Q: The target is a nickel superoxide dismutase from Pseudomonadota: MFHKLLEKVDALVNFERASAHCDIPCKIYDPVSAQLAALSVIRFADLIEELNGENPAQLVRLVREKEIHAEKVKQEIRVIWGDYFKAPQIEKYPDVHELAHKIMMAGSACKQHTSRDKGVELLNLVNQFAEYFWSSKDVATYTATCPYPPAEQVVYPKLA

The starting design is a 90-residue minibinder: HSALIAAAMRADDEGLLELLRYVLRMVAAKHGEDDDEEVEEVMRYIRDGIDEAVEAYRERMPDASEADVEQYKRNNLLYFFYEALDLLDQ

A model of the two together, with the target as the first chain:
Amino acid sequence: MFHKLLEKVDALVNFERASAHCDIPCKIYDPVSAQLAALSVIRFADLIEELNGENPAQLVRLVREKEIHAEKVKQEIRVIWGDYFKAPQIEKYPDVHELAHKIMMAGSACKQHTSRDKGVELLNLVNQFAEYFWSSKDVATYTATCPYPPAEQVVYPKLA
Amino acid sequence: HSALIAAAMRADDEGLLELLRYVLRMVAAKHGEDDDEEVEEVMRYIRDGIDEAVEAYRERMPDASEADVEQYKRNNLLYFFYEALDLLDQ
Repeated sequence: MFHKLLEKVDALVNFERASAHCDIPCKIYDPVSAQLAALSVIRFADLIEELNGENPAQLVRLVREKEIHAEKVKQEIRVIWGDYFKAPQIEKYPDVHELAHKIMMAGSACKQHTSRDKGVELLNLVNQFAEYFWSSKDVATYTATCPYPPAEQVVYPKLA
Repeated sequence: HSALIAAAMRADDEGLLELLRYVLRMVAAKHGEDDDEEVEEVMRYIRDGIDEAVEAYRERMPDASEADVEQYKRNNLLYFFYEALDLLDQ
């Protein structure tokens, strides 16, 4: 039971060691990585449905990939939430901790179920987090359908 | 778990660690286990991991204030608190 929690501690430490060796540049934070992973969760759910119970080897592979990407959403959000959201951001967005919690639960639900609806719920929460992130940088956002499968609503920054 | 989350948001870091221990004990009890040593071992593993992560954070963020470092530490304590609540609901 606690093995999953201990694995997450190891993931935190491994991420920080890799970042300290400059494999991941400091101060570069963008919710797009979490958004893409959430879109991938939805896409894998669609591919699982298209298999319609056929090809058990491919089904197992698709489920595994969906679970990996659901966990990636949680990891990417944890990084931004832990690193970027300091006292000034938390004062402006005091419910960001609750939002991060909802994302962690929704990511876990995506690992436990193959329902497309769970992936859409995860994406919607990640989109709300992206709105907080961009708003904290005084960047307006808009919502649009991504121009690739699964063709879902994504929050984009208005950079120019 | 709204009452537990509200308590966590108000608690200092030591209080948050106590709430985390409490949730881990509830997880163990739900699975028919009464092993305070396992819970304390998990608590130690989490504390040591966060301490190591904080040290690495200071290295990659040399200009971080002590307040920034303390917020980073607290954000990670909250992360593991929420993960423990997720285990409780499974």

Where do they meet?

A: Binder helices 2 and 3 cover the target's N-terminal stretch, including M1, F2, L6 and E16. Binder helix 4 lies across target K8, L12, R78 and W81, and helix 1 reaches target H97 and H101. Every structure and binding outcome here comes from computational prediction, not measurement.

Q: Does the binder substitution Y82->F hurt binding?

A: No, it is predicted to help greatly, and this variant becomes the baseline. Either ring, on helix 4, sits against target W81, H97 and H101, while binder D68 loses a salt bridge to target K86. The contacts don't explain the gain, though dropping the hydroxyl may make the ring easier to bury.

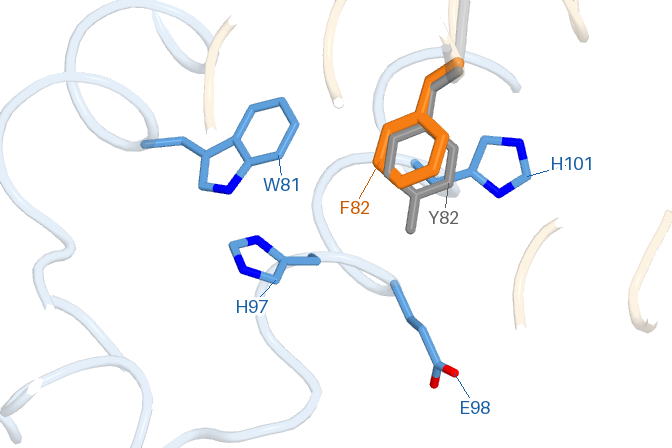
Y82->F beside target W81, H97, E98 and H101, with the old side chain gray, the new one orange and target residues blue. The close-ups each come from a single predicted structure, whose polar contacts are dashed; the description keeps to bonds found in a majority of the models.

Q: Does binding rise after N75->M?

A: No, predicted binding falls, so the baseline stays. Binder N75, on helix 4, hydrogen-bonds to the backbone of target W81, G82 and F85. Methionine touches target W81, G82 and H97 without those bonds, and its long, nonpolar chain may suit this backbone edge poorly.

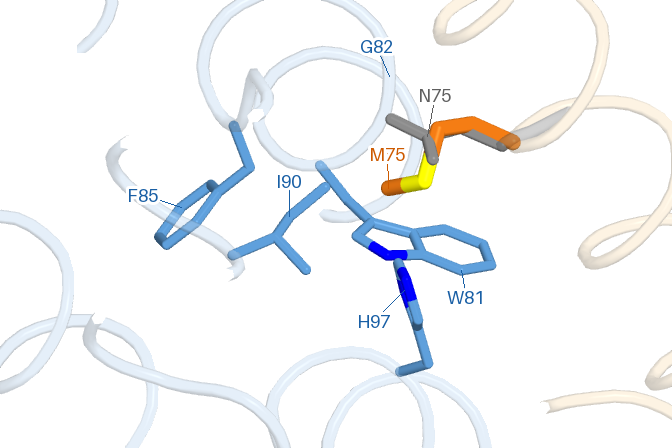
N75->M beside target W81, G82, F85, I90 and H97.

Q: Can you help me understand how A84->F affects recognition?

A: Modelled recognition suffers badly, and the substitution is dropped. Binder A84, on helix 4, only grazes target L5. With phenylalanine, the binder cannot be placed reliably, so there are no new contacts to read. Perhaps the ring has no room.

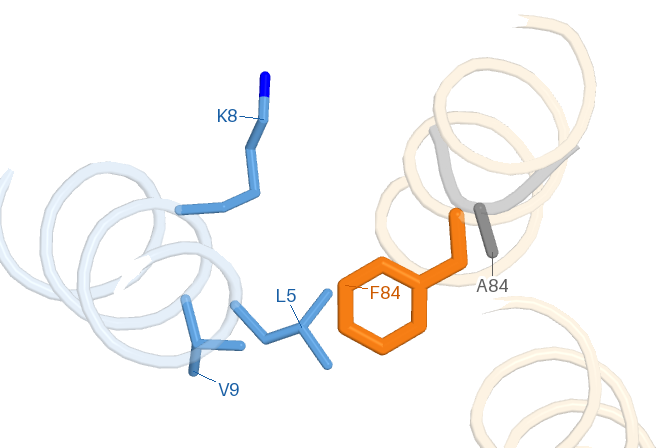
A84->F beside target L5, K8 and V9.

Q: Does Y72->Q improve recognition of the target?

A: No, predicted recognition worsens, and tyrosine stays. Binder Y72, on helix 4, hydrogen-bonds to target E16. Glutamine keeps that bond and adds one to target D83, which suggests that an extra polar contact cannot replace a broad aromatic surface here.

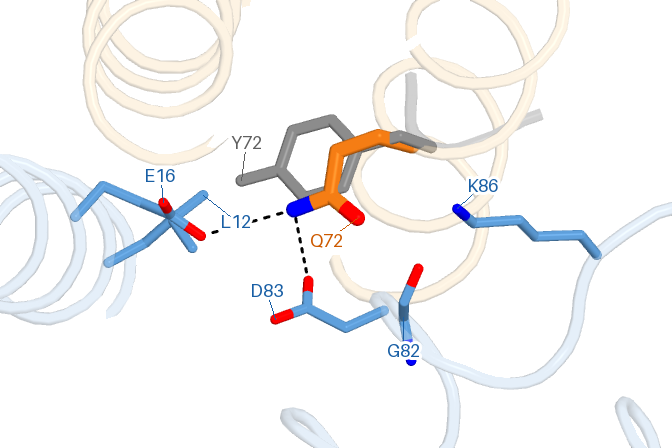
Y72->Q beside target L12, E16, G82, D83 and K86.

Q: Which word fits binding for M9->G/D86->L/L87->N: stronger or weaker?

A: Much weaker, by prediction, so the baseline holds. Glycine on helix 1 gives up methionine's contact with target H97. On helix 4, leucine meets target M104 and M105 but forfeits aspartate's salt bridge to target K74 and hydrogen bond to S108. Binder N87 loses leucine's contact with target F2 and only brushes M1 and L5. The damage cannot be assigned to any one substitution.

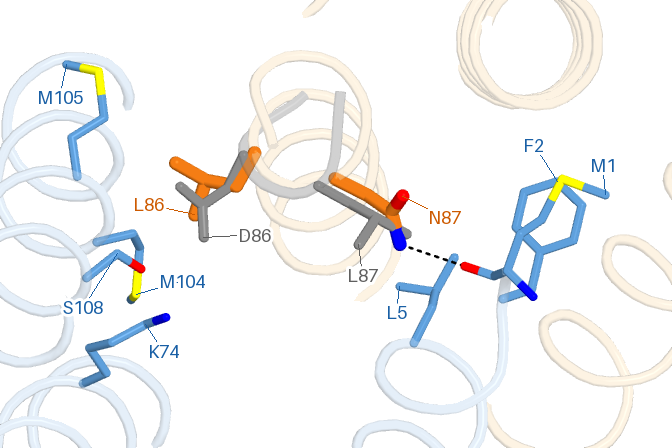
D86->L/L87->N beside target M1, F2, L5, K74, M104, M105 and S108.

Q: Would D68->G/D86->S/L87->D be a gain or a loss?

A: A large predicted loss, and none of these helix 4 substitutions is kept. Binder position 68 hardly reaches target K86 either way. Serine preserves the hydrogen bond to target S108 but not the salt bridge to K74, and binder D87 loses contact with target F2. A charge beside that hydrophobic patch may be costly, though it isn't tested alone.

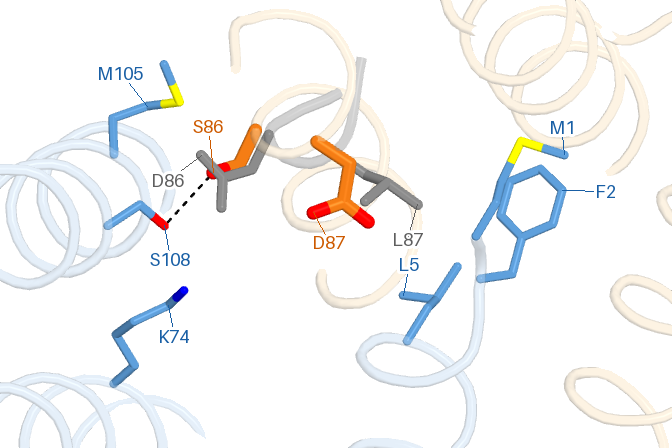
D86->S/L87->D beside target M1, F2, L5, K74, M105 and S108.

Q: Does M61->Y/A84->F/D89->L hurt binding?

A: Yes, it is predicted to hurt severely, and the baseline stands. Beforehand, binder loop residue M61 rests on target K27, while binder A84 and D89 on helix 4 skim target L5 and M105, respectively. The variant yields no trustworthy arrangement. A84->F does that alone, so it could be enough to explain the result.

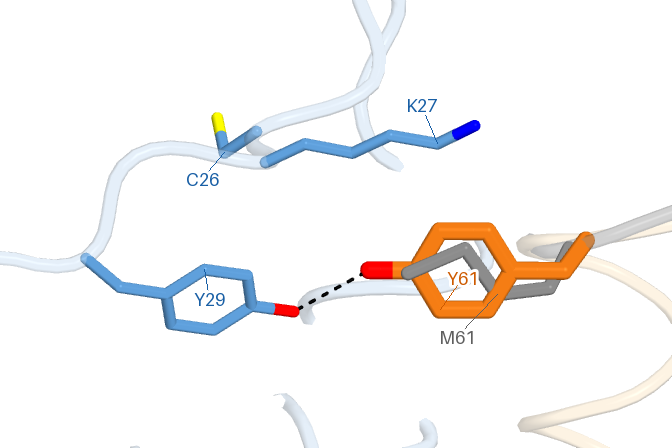
M61->Y beside target C26, K27 and Y29.

Q: Tell me whether binding rises after F82->V.

A: No, computed binding falls, so phenylalanine stays. Valine keeps target H101 and picks up M104, but no longer reaches W81 or H97. A ring probably fills this aromatic pocket better than a short, branched side chain.

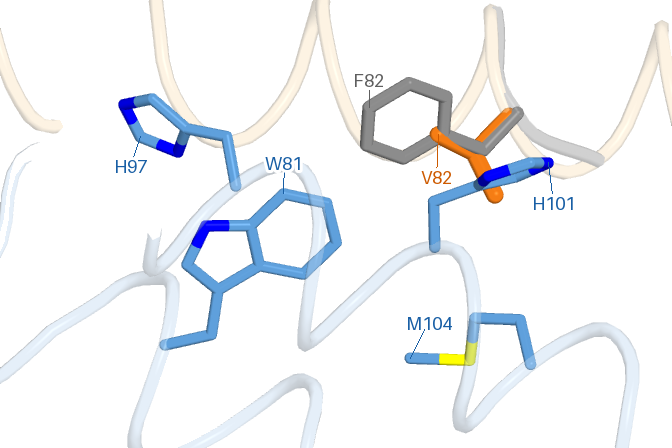
F82->V beside target W81, H97, H101 and M104.

Q: I wonder what M9->I/Y72->W does to recognition.

A: Predicted recognition improves, and this becomes the baseline. Binder I9 keeps target H97 and adds E98. Binder W72 trades tyrosine's hydrogen bond to target E16 for one to D83, and spreads over target L12, E16, G82 and D83. Wider packing plausibly helps, but neither substitution is isolated. The gain comes despite binder D86 losing its salt bridge to target K74.

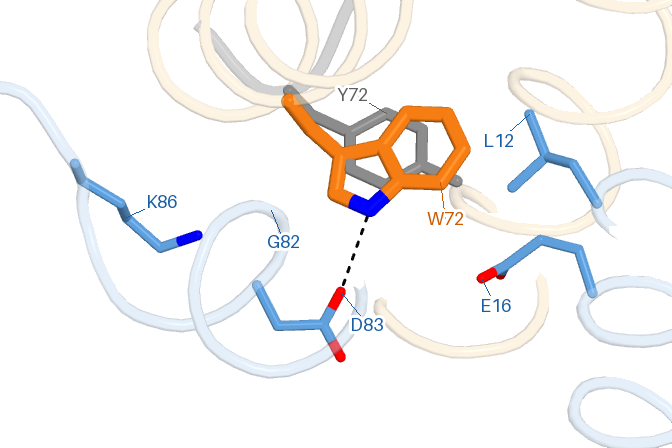
Y72->W beside target L12, E16, G82, D83 and K86.

Q: Does H31->E/M61->V/Y79->F confer better recognition?

A: No, modelled recognition worsens, and the variant is set aside. Binder position 31, on helix 2, still touches target M1, and 79, on helix 4, still meets target K8, R78, W81 and M104. Valine largely loses methionine's contact with target K27, which gains a salt bridge to binder D63. These contacts identify no clear cause.

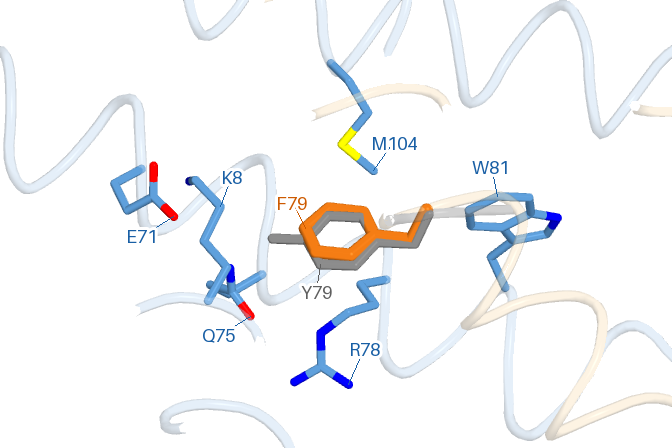
Y79->F beside target K8, E71, Q75, R78, W81 and M104.

Q: Is binding stronger or weaker with N75->I/N76->T/L87->W?

A: Neither; it is predicted to be about equal, so the baseline remains. Along helix 4, isoleucine swaps bonds to the target backbone for packing against W81, G82 and H97. Threonine keeps target L12 but loses the hydrogen bond to R78. Tryptophan covers target M1, F2 and L5, whereas the baseline's leucine touches K4. Added packing may offset the lost bonds.

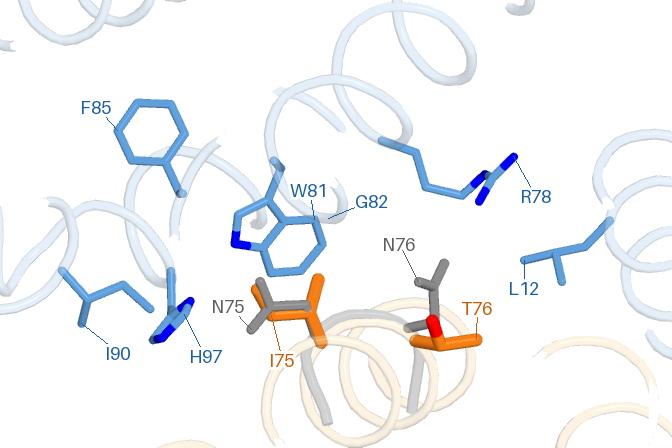
N75->I/N76->T beside target L12, R78, W81, G82, F85 and H97.

Q: Would E38->M/N75->A be a gain or a loss?

A: Neither one, by prediction, and it isn't carried forward. Binder position 38, on helix 3, lies against target F2 either way. Alanine touches target W81 but gives up the backbone hydrogen bonds. Those bonds therefore look dispensable, unless binder M38 compensates.

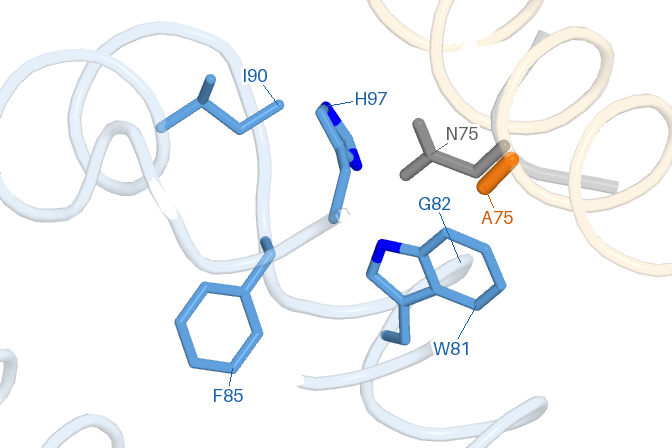
N75->A beside target W81, G82, F85, I90 and H97.

Q: Does I5->V hurt binding?

A: No, predicted binding is essentially unchanged, and the baseline keeps isoleucine. Both side chains reach target H101 from helix 1, so the extra carbon seems to matter little.

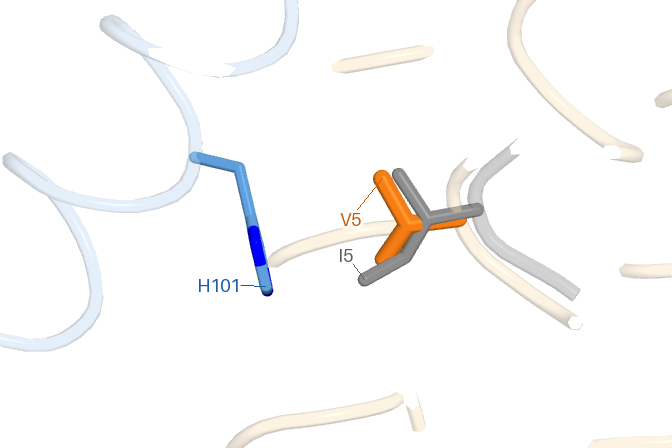
I5->V beside target H101.

Q: Does binding rise with E52->A?

A: No, it stays flat in the predictions, and glutamate is retained. On helix 3, alanine keeps the contact with target V13 but loses the salt bridge to R17. That pairing may be worth little because water competes for both charges.

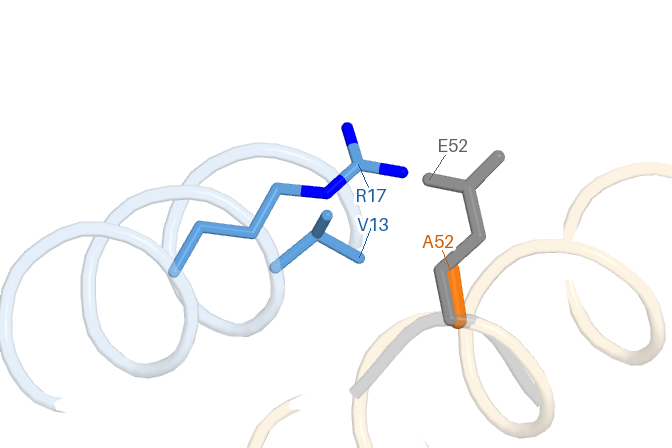
E52->A beside target V13 and R17.

Q: Help me understand the effect of A6->R/A28->Q/N76->H on recognition.

A: Recognition is predicted to improve, making this the baseline. On helix 1, arginine just reaches target E98, where alanine has no lasting contact. On helix 2, glutamine settles against target M1 and F2, which alanine only skims. Histidine keeps asparagine's contact with target L12 and hydrogen bond to R78, and adds packing against R78 and G82. Binder D86 also regains its salt bridge to target K74. A fuller fit may explain the gain, but no substitution can be singled out.

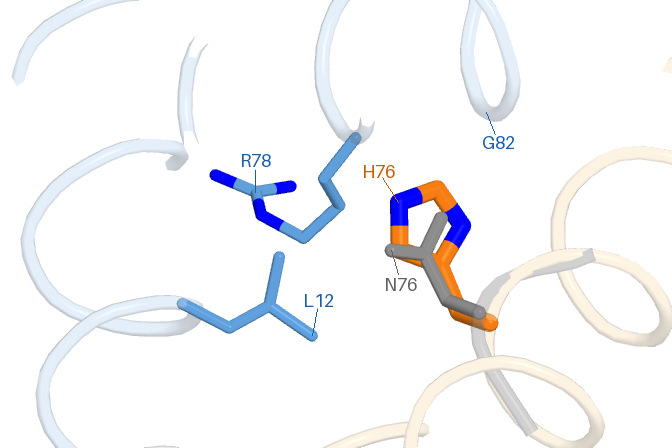
N76->H beside target L12, R78 and G82.

Q: Which design is best overall?

A: The one carrying A6->R/M9->I/A28->Q/Y72->W/N76->H/Y82->F, predicted to bind far better than the start: HSALIRAAIRADDEGLLELLRYVLRMVQAKHGEDDDEEVEEVMRYIRDGIDEAVEAYRERMPDASEADVEQWKRNHLLYFFFEALDLLDQ

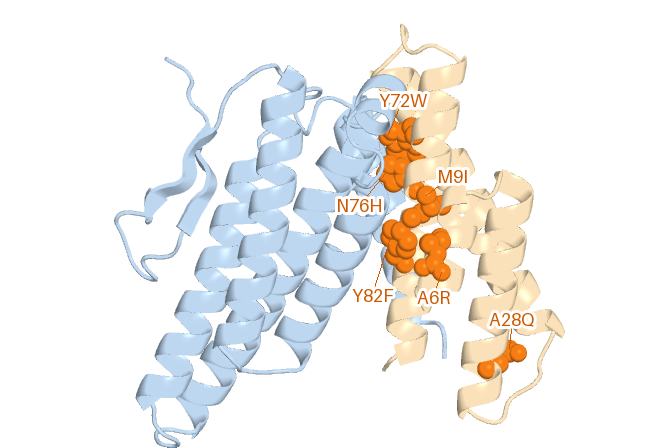
The whole final complex, with the target pale blue, the binder pale orange and side chains that differ from the start as orange spheres.

Q: What does this target want from a binder?

A: The predictions favor an aromatic-rich helix 4. The clearest preference is phenylalanine at binder position 82, against target W81, H97 and H101. They also favor tryptophan at 72 and histidine at 76, rings that both pack and hydrogen-bond, along with isoleucine at 9 and glutamine at 28, though these gains all come in combinations.

In the favored design, binder L24, V42, Y45, F80 and L87 cover the target's hydrophobic N-terminal stretch, and binder Y79 lies against target R78 and W81. Binder R60 pairs with target E16 and D83, and binder E83 and D86 with target lysines. Many of these positions go untested, while 5 and 52 tolerate smaller side chains.

The predictions disfavor phenylalanine at binder position 84, losing the ring at 72 or 82, methionine at 75, and removing the acid at 86 while making 87 polar.